The target is a transcriptional repressor from Thermoprotei, or possibly one domain of it; proteins of this class turn genes down by binding DNA. The binder is a 63-residue miniprotein. It lays its first strand along the edge of a target sheet and packs its first helix across a neighboring target helix and the sheet beside it.

Everything here, structures and outcomes alike, is computed: a change in binding is a prediction, not something seen in a test tube.

Target sequence: MEQSEYKKIIDVLKRKGHKITPQRLEIIRVILTERYKHPSLDEILNKVRQRVETVSFSTLYSTIMMLEELNMLKTFEHGGRMRVEADTSPHINIIDTETGKVIDLYDEKLIKEIINKIRSKIGKDVNKLMVNVIVY
Starting design: MYIRIEFKIDDEDFDIIIDIDDDDEDIYLVIKGPDGFDGLLSDKSSIKSFARMIYRRVVRIFR

Predicted structure:
Amino acid sequence: MEQSEYKKIIDVLKRKGHKITPQRLEIIRVILTERYKHPSLDEILNKVRQRVETVSFSTLYSTIMMLEELNMLKTFEHGGRMRVEADTSPHINIIDTETGKVIDLYDEKLIKEIINKIRSKIGKDVNKLMVNVIVY
Amino acid sequence: MYIRIEFKIDDEDFDIIIDIDDDDEDIYLVIKGPDGFDGLLSDKSSIKSFARMIYRRVVRIFR
């Protein structure tokens, strides 16, 4: 499962003309391995450097921005840190500020209702929808 | 709790921020976007009903 997603991302990058470097391979592997933990860029960098010490923050950041532009992950801010959401299936993030825990709520019907309400009022398609619920 | 709905239309950023009072479930709504966006969402009661549905789902998880 994870291996097939890894290969799909690599194939898309090749098709778009991006170089596949050892640094990018490890970044993608860590993002997929940690996808349900919503890791910060610092946390991803620390894990990537366990296997590829030479990865710079700028290489990590540019790789993440490239993947987001390709709609293969989303980024969001929580607690002053940029975090990565590699699960692109429609869901709602529930953020517990007391524990720092992030819970994924999968409810496609609710997400579709939100999108449809916005589309009906504005008359245009909605892109890059992110729904965050902050509990404190 | 509050609910932040972020989205893009034609590369422009939009925010709907919904603040729900846990004690009496009163809902306070803040809409951010380009000029006139809040007028496009003039029926705010349907946005509040979606917020209440999200709130009830979240409370069920945290009860």

In the starting design, binder residues Tyr2, Arg4, Glu6 and Lys8 pair backbone to backbone with the target strand around Met130 to Ile134. Between them, Ile3, Ile5, Phe7 and Ile9 turn greasy side chains toward target residues such as Val133, Val131, Leu129 and Val126. The binder's helix adds Phe50, Ile54, Val58 and Phe62, which cover Leu110, Glu113, Ile94 and Ile103. Around this oily center the target is rich in lysine: Lys117, Lys121, Lys124 and Lys128. Mutations are made two at a time on the baseline, the best design so far.

The first variant is Leu41→Phe/Ser46→Asp. Leu41, in a loop, rests on the target's Lys121, while Ser46, early in the helix, hydrogen-bonds to Lys117. Computed binding stays level, so the baseline is unchanged. Asp46 now forms salt bridges with both Lys117 and Lys121, but Phe41 loses its steady contact and the whole pose shifts. The new charge pairing may simply be offset by what is lost around it.

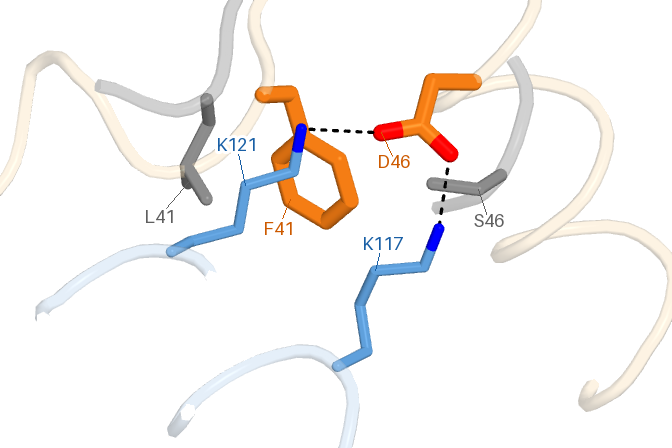
Leu41→Phe/Ser46→Asp near target residues Lys117 and Lys121, with the old side chains in gray, the new ones in orange and the target in blue. The close-ups each come from a single predicted structure, whose polar contacts are dashed; the text goes by what most predictions agree on, which may be fewer bonds.

Next comes Ile3→Gln/Ile9→Asp, both on the binder's edge strand. Ile3 packs against Val133, and Ile9 sits among Ile122, Lys124 and Val126. The predicted effect is strongly negative, and the baseline stands. The model no longer finds a dependable placement for the binder, so there are no new contacts to read. A likely reason is that both mutations put polar groups where the target offers mostly hydrophobic surface.

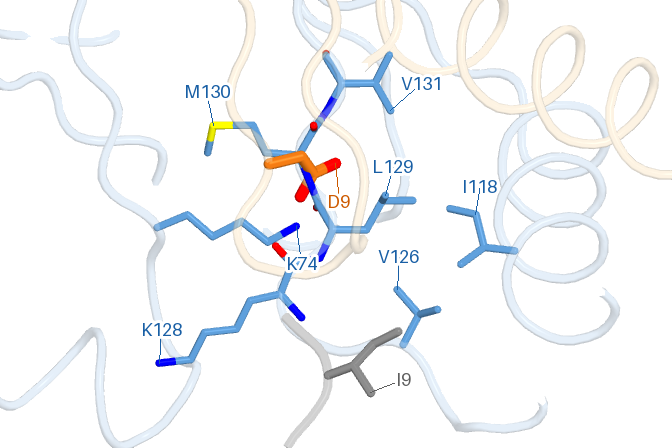
Ile9→Asp, with the variant laid onto the earlier design's pose, near target residues Ile118, Val126, Leu129 and Val131.

The next variant is Phe14→Ile/Met53→Lys. Phe14, on the second strand, has no steady contact with the target, and Met53, on the helix, only grazes Leu110 and Glu113. Computed binding goes up, and both mutations join the baseline. Lys53 packs along Leu110 and forms a salt bridge with Glu113, a sensible match of opposite charges. The pose also shifts, so that Tyr2 now pairs with Tyr136 and Arg4 with Ile134. The pair does not show how much each mutation contributes.

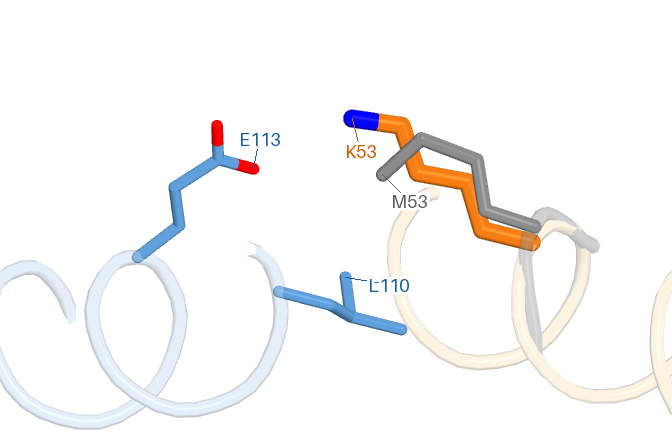
Met53→Lys near target residues Leu110 and Glu113.

Ile3→Val/Phe50→Tyr follows. In the new baseline Ile3 packs on Val133 and Val135, and Phe50 lies across Leu110, Glu113, Ile114 and Lys117 from the helix. This time the prediction barely moves, and the baseline is kept. Tyr50 holds all four of Phe50's contacts, while the smaller Val3 touches its neighbors only lightly and Lys53 loses its salt bridge with Glu113. Tyrosine keeps the aromatic ring, which probably explains why position 50 accepts it.

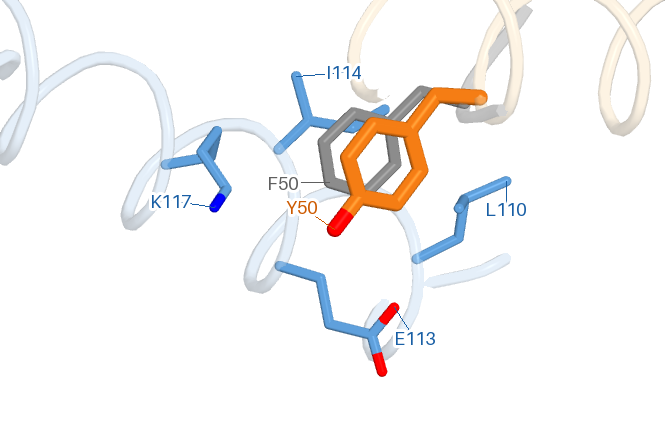
Phe50→Tyr near target residues Leu110, Glu113, Ile114 and Lys117.

In Glu6→Asp/Arg57→Ile, one mutation is on the strand and one on the helix. Glu6 pairs through its backbone with Asn132 and packs on Ile134; Arg57 packs on Leu105 and forms a salt bridge with Asp107. Computed binding goes down, and the baseline stays. Asp6 keeps the backbone pairing but not the packing on Ile134, and Ile57 still covers Leu105 but cannot pair with Asp107's charge. Either loss could contribute, and this variant cannot separate them.

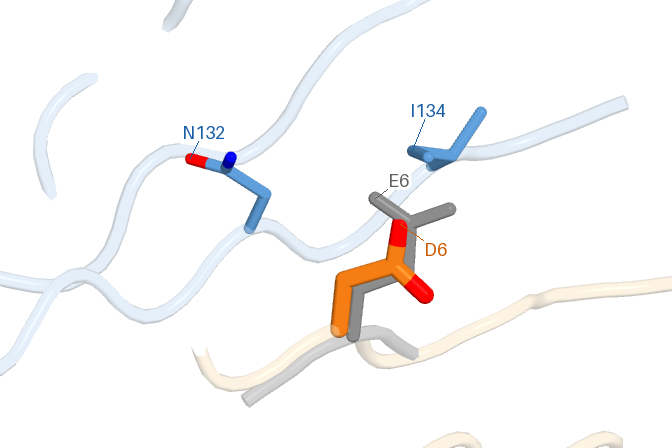
Glu6→Asp, with the old binder laid onto the new pose, near target residues Asn132 and Ile134.

Ile3→Ser/Asp11→Glu returns to position 3, where isoleucine packs on Val133 and Val135. Asp11, in the loop after the strand, forms a salt bridge with Lys128. The predicted effect is negative, so neither mutation is kept. Ser3 makes only faint contact with the valines, and Glu11, despite keeping its charge, merely brushes Lys128. A small polar side chain probably fills the space beside two valines poorly, though the weakened salt bridge may matter too.

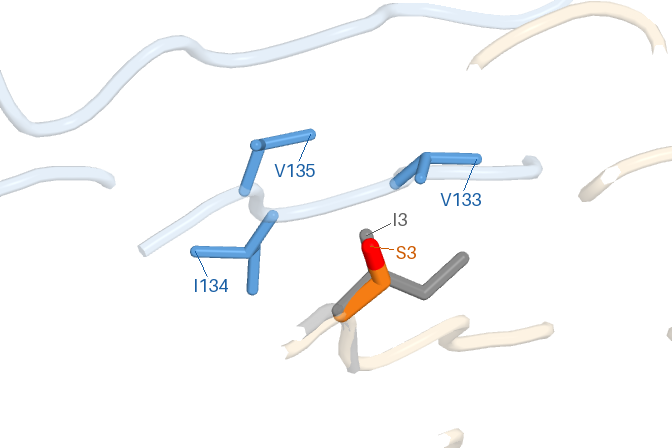
Ile3→Ser, with the old binder laid onto the new pose, near target residues Val133, Ile134 and Val135.

Ile3→Val/Phe7→Lys keeps position 3 hydrophobic but changes position 7, where phenylalanine packs on Ile114, Leu129 and Val131. Computed binding drops sharply, and the baseline holds. The predicted complex loses any reliable arrangement. Valine at position 3 cost nothing visible when paired with Tyr50, so Lys7 is the likelier culprit: it would place a positive charge among oily residues.

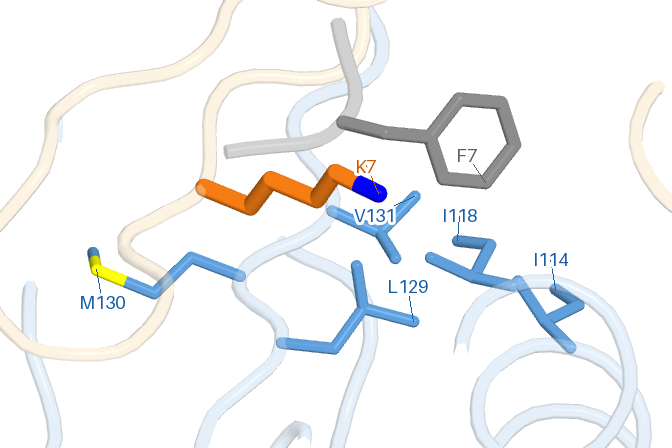
Phe7→Lys, with the variant laid onto the earlier design's pose, near target residues Ile114, Ile118, Leu129 and Val131.

Ile3→Phe/Phe7→Leu keeps both strand positions hydrophobic but changes their sizes. The old side chains are the same as before: Ile3 against Val133 and Val135, Phe7 against Ile114, Leu129 and Val131. The prediction is worse, and the baseline remains. Phe3 packs only on Val135 and Leu7 only on Val131, while Phe50 also loses its contact with Leu110. Hydrophobic character alone seems not to be enough here; the fit appears to matter as well.

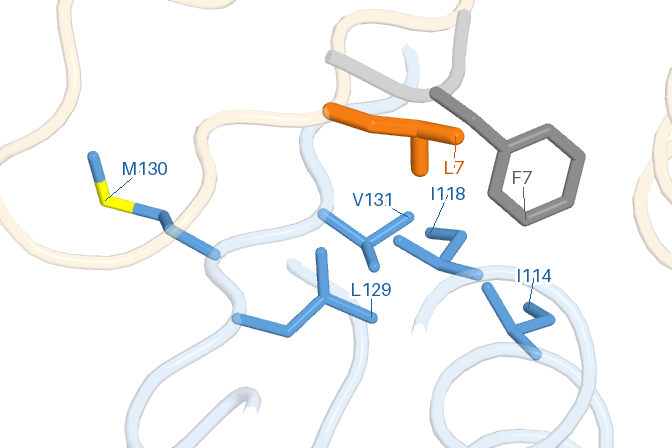
Phe7→Leu near target residues Ile114, Ile118, Leu129 and Val131.

Arg4→Lys/Leu40→Ile looks conservative on paper. Arg4 pairs through its backbone with Ile134 and also packs on it, and Leu40, in a loop, packs on Ile118 and Ile122. Yet computed binding falls a long way, and the baseline is retained. Lys4 keeps the backbone pairing but loses the packing, and Ile40 has no steady contact with the target. Those losses point in the right direction, but they seem too modest to explain so large a drop.

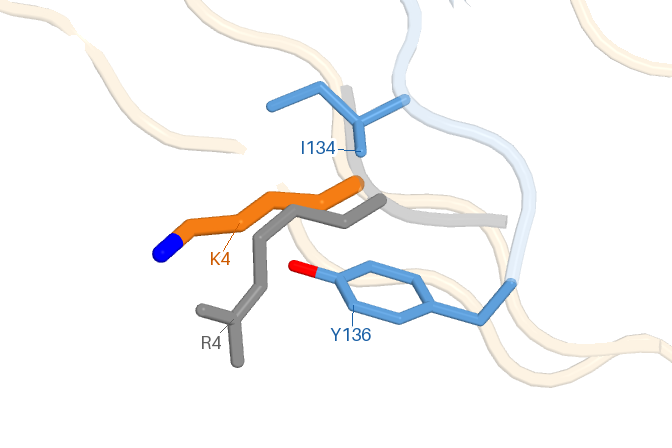
Arg4→Lys near target residues Ile134 and Tyr136.

With Glu6→Ile/Glu12→Tyr, two acidic residues give way to larger hydrophobic or aromatic ones. Glu6 pairs through its backbone with Asn132 and packs on Ile134; Glu12, in the loop, makes only slight contact with Lys124. The predicted effect is positive, and this pair is carried forward. Ile6 keeps the backbone pairing. Tyr12 packs on Ile122, Lys124 and Asp125, and its side chain hydrogen-bonds to the backbone of Asp125. The broad aromatic ring probably helps by covering more of the target, but the share due to Ile6 is unknown.

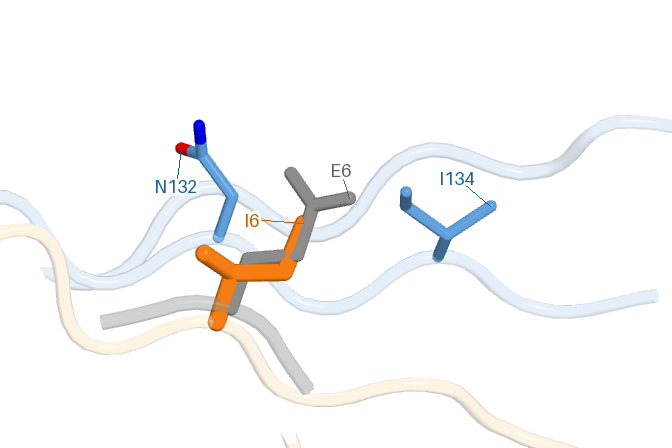
Glu6→Ile, with the old binder laid onto the new pose, near target residues Asn132 and Ile134.

Tyr12→Phe/Arg57→Glu tests that new tyrosine without its hydroxyl, and at the same time reverses the charge at Arg57, the partner of Asp107. Computed binding is essentially unchanged, and the baseline stays. Phe12 keeps the packing on Ile122, Lys124 and Asp125 but not the hydrogen bond, while Glu57 still packs on Leu105 without the salt bridge. The ring may matter more than the hydroxyl, although small gains elsewhere, such as Lys53 packing on Leu110, could be masking a cost.

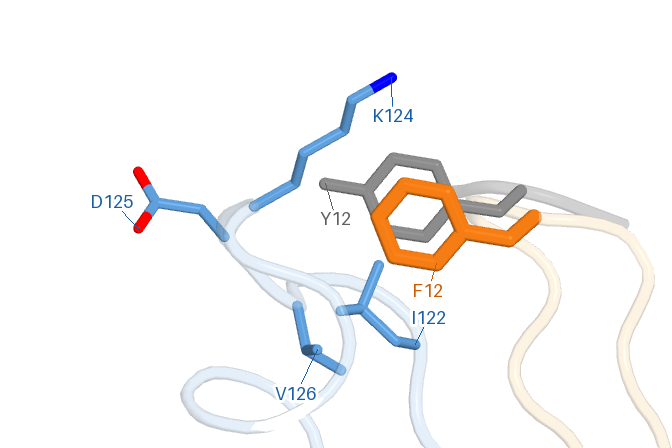
Tyr12→Phe near target residues Ile122, Lys124, Asp125 and Val126.

Ile5→Lys/Lys8→Trp goes back to the edge strand. Ile5 packs on Val133, and Lys8 pairs through its backbone with Met130. The predicted effect is heavily negative, and neither mutation survives. No trustworthy bound arrangement emerges. A charged lysine in place of Ile5 is a poor match for a valine, and a bulky tryptophan at position 8 may add to the trouble.

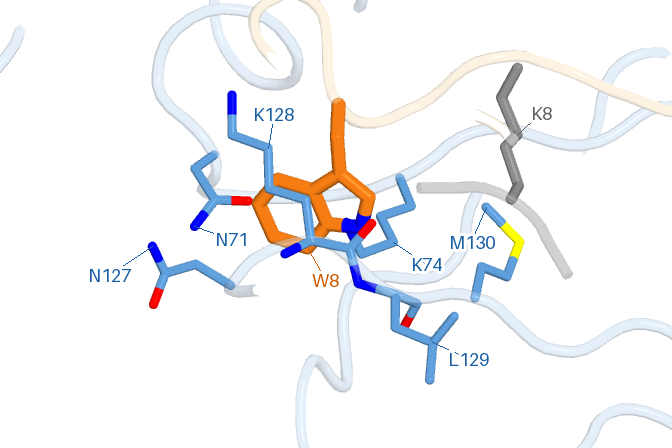
Lys8→Trp, with the variant laid onto the earlier design's pose, near target residues Asn127, Lys128, Leu129 and Met130.

Ile5→Leu/Ile47→Met is much gentler. Ile5 again packs on Val133, and Ile47, on the helix, just reaches Ile118. Even so, computed binding goes down, and the baseline is kept. Leu5 still packs on Val133, but Met47 has no steady contact, and Asp11 loses its contacts with Val126 and Asn127. The change in side-chain shape may disturb the fit, though the contacts do not show how it would reach Asp11.

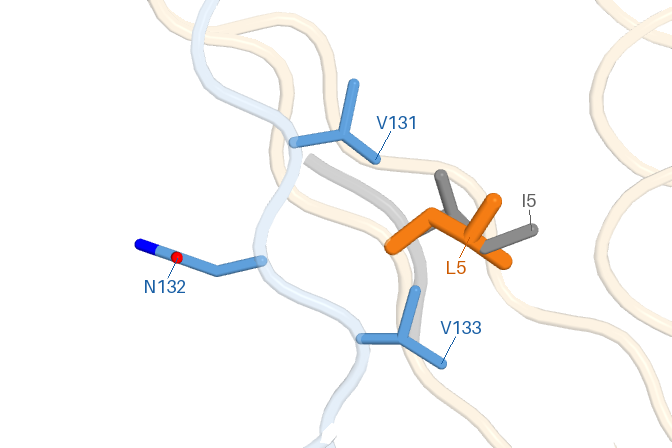
Ile5→Leu near target residues Val131, Asn132 and Val133.

Leu40→Phe/Val58→Phe adds two aromatic rings. Leu40 lightly touches Lys121 in this baseline, and Val58, on the helix, packs on Ile94. The prediction is far worse, and the baseline stands. The modelled interface is no longer dependable. Phenylalanine is much larger than valine, so crowding at position 58 is one plausible cause, but Phe40 cannot be cleared.

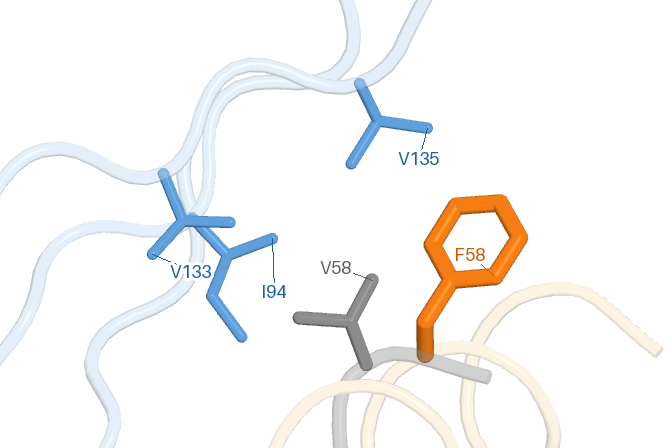
Val58→Phe near target residues Ile94, Val133 and Val135.

Ile6→Arg/Leu41→Phe revisits two positions. Ile6 pairs through its backbone with Asn132, and Leu41 packs on Lys121. Computed binding falls steeply, and both mutations are dropped. Again the binder has no convincing position on the target. Phe41 was tolerated earlier in a different pair, which shifts suspicion toward Arg6 and its added charge, without proving it.

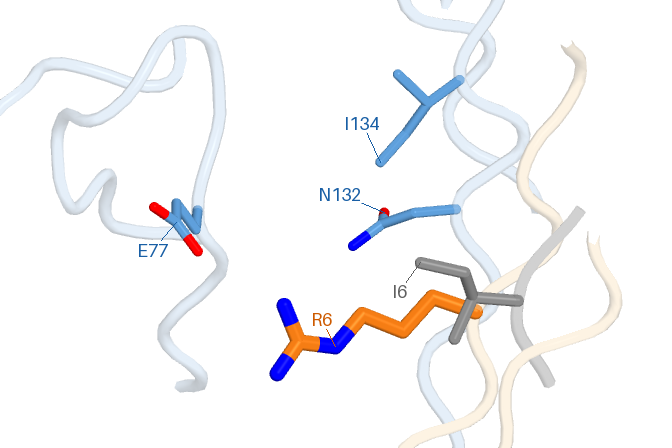
Ile6→Arg, with the variant laid onto the earlier design's pose, near target residues Glu77, Asn132 and Ile134.

In Asp43→Gln/Phe50→Ile, the loop residue Asp43 skims Lys121, and Phe50 packs on Leu110, Glu113, Ile114 and Lys117. The prediction hardly changes, so the baseline remains. The backbone of Gln43 hydrogen-bonds to Lys121, and Ile50 keeps every contact of Phe50 except Leu110. Isoleucine is still a sizable hydrophobic residue, which probably lets it stand in for the ring.

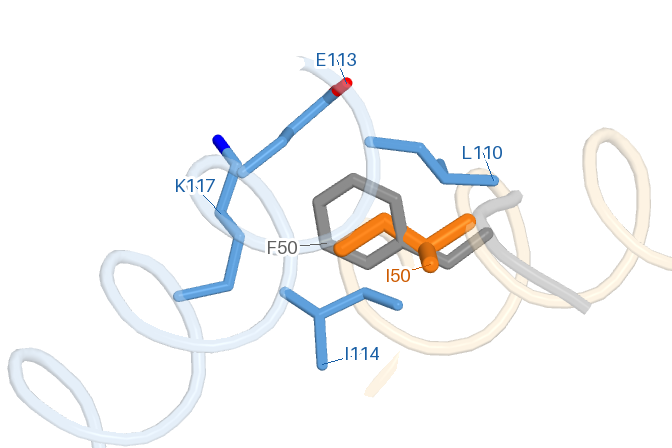
Phe50→Ile near target residues Leu110, Glu113, Ile114 and Lys117.

Ile3→Met/Lys44→Asp pairs a strand mutation with a loop mutation. Ile3 packs on Val135 in this baseline, and Lys44 has no steady contact with the target. Computed binding goes up, and the pair becomes part of the baseline. Met3 packs on both Val133 and Val135, and Asp44 packs on Lys121 and forms a salt bridge with it. Swapping a positive charge for a negative one beside a lysine is favorable chemistry, but Met3 may deserve part of the credit.

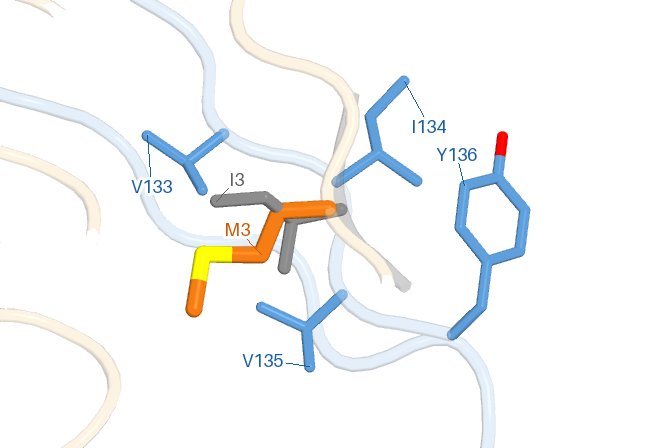
Ile3→Met near target residues Val133, Ile134, Val135 and Tyr136.

The variant Tyr2→Phe/Ser46→Ala removes two hydroxyl groups. Tyr2 pairs through its backbone with Tyr136 and packs on it, while Ser46 packs on Lys117. Computed binding is flat, and the baseline is left as it was. Phe2 and Ala46 keep all of those contacts, which suggests that neither hydroxyl does much for the interface.

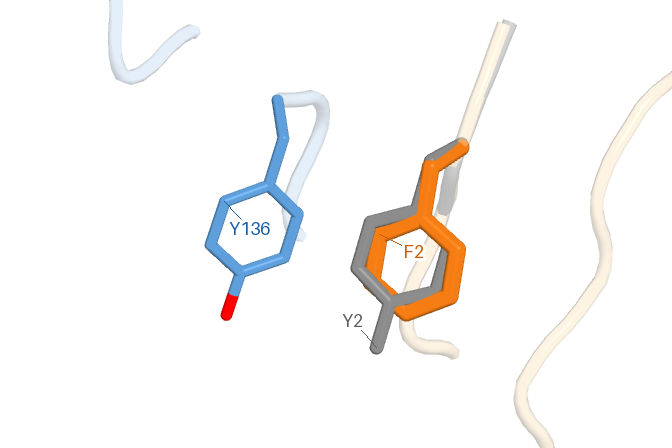
Tyr2→Phe near target residue Tyr136.

The best design overall is therefore the baseline that carries Ile3→Met, Glu6→Ile, Glu12→Tyr, Phe14→Ile, Lys44→Asp and Met53→Lys. Its predicted binding is far better than that of the starting design, and its modelled interface is confident.

Final design: MYMRIIFKIDDYDIDIIIDIDDDDEDIYLVIKGPDGFDGLLSDDSSIKSFARKIYRRVVRIFR

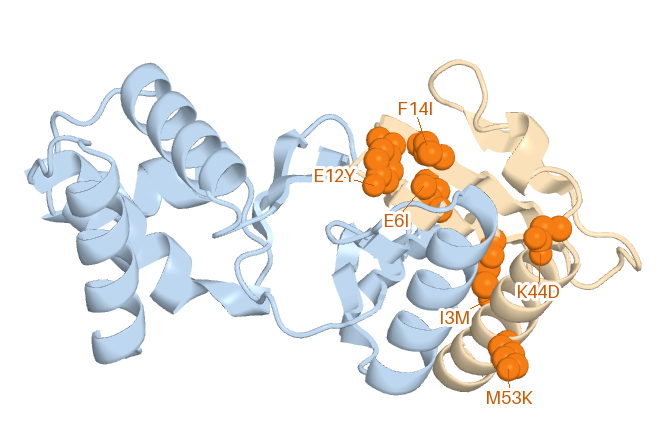
The whole final complex, with the target in pale blue, the binder in pale orange and the side chains that differ from the start as orange spheres.

What the predictions favor is a binder that pairs its edge strand with the target strand from Met130 to Tyr136 and fills the oily surface on either side. Position 3 wants a hydrophobic side chain that suits Val133 and Val135: methionine is in the best design and valine is tolerated, whereas serine and phenylalanine appear only in weaker pairs. Positions 5 and 7 look strict. Isoleucine and phenylalanine are the safest choices there, since even leucine comes with a loss at each, and lysine with a much larger one. Position 9 is best left hydrophobic, and charged residues are a poor bet at position 6, where isoleucine serves well.

On the helix, position 50 needs hydrophobic bulk against Leu110, Ile114 and Lys117, and phenylalanine, tyrosine and isoleucine all seem to work. Valine is the safer choice at position 58, and leucine at position 40, where both replacements tried sit in much weaker pairs.

The rim rewards matched charge and good coverage. Asp44 suits Lys121, Lys53 suits Glu113, and an aromatic residue at position 12 covers Ile122 and Lys124. Not every added salt bridge pays, however: position 46 accepts serine, aspartate or alanine with little predicted difference. Position 57 remains unsettled, because losing its salt bridge to Asp107 goes with a drop in one pair and no change in another. The main things to avoid are polar or charged side chains facing the valines and isoleucines, and changes of size where the fit is already close.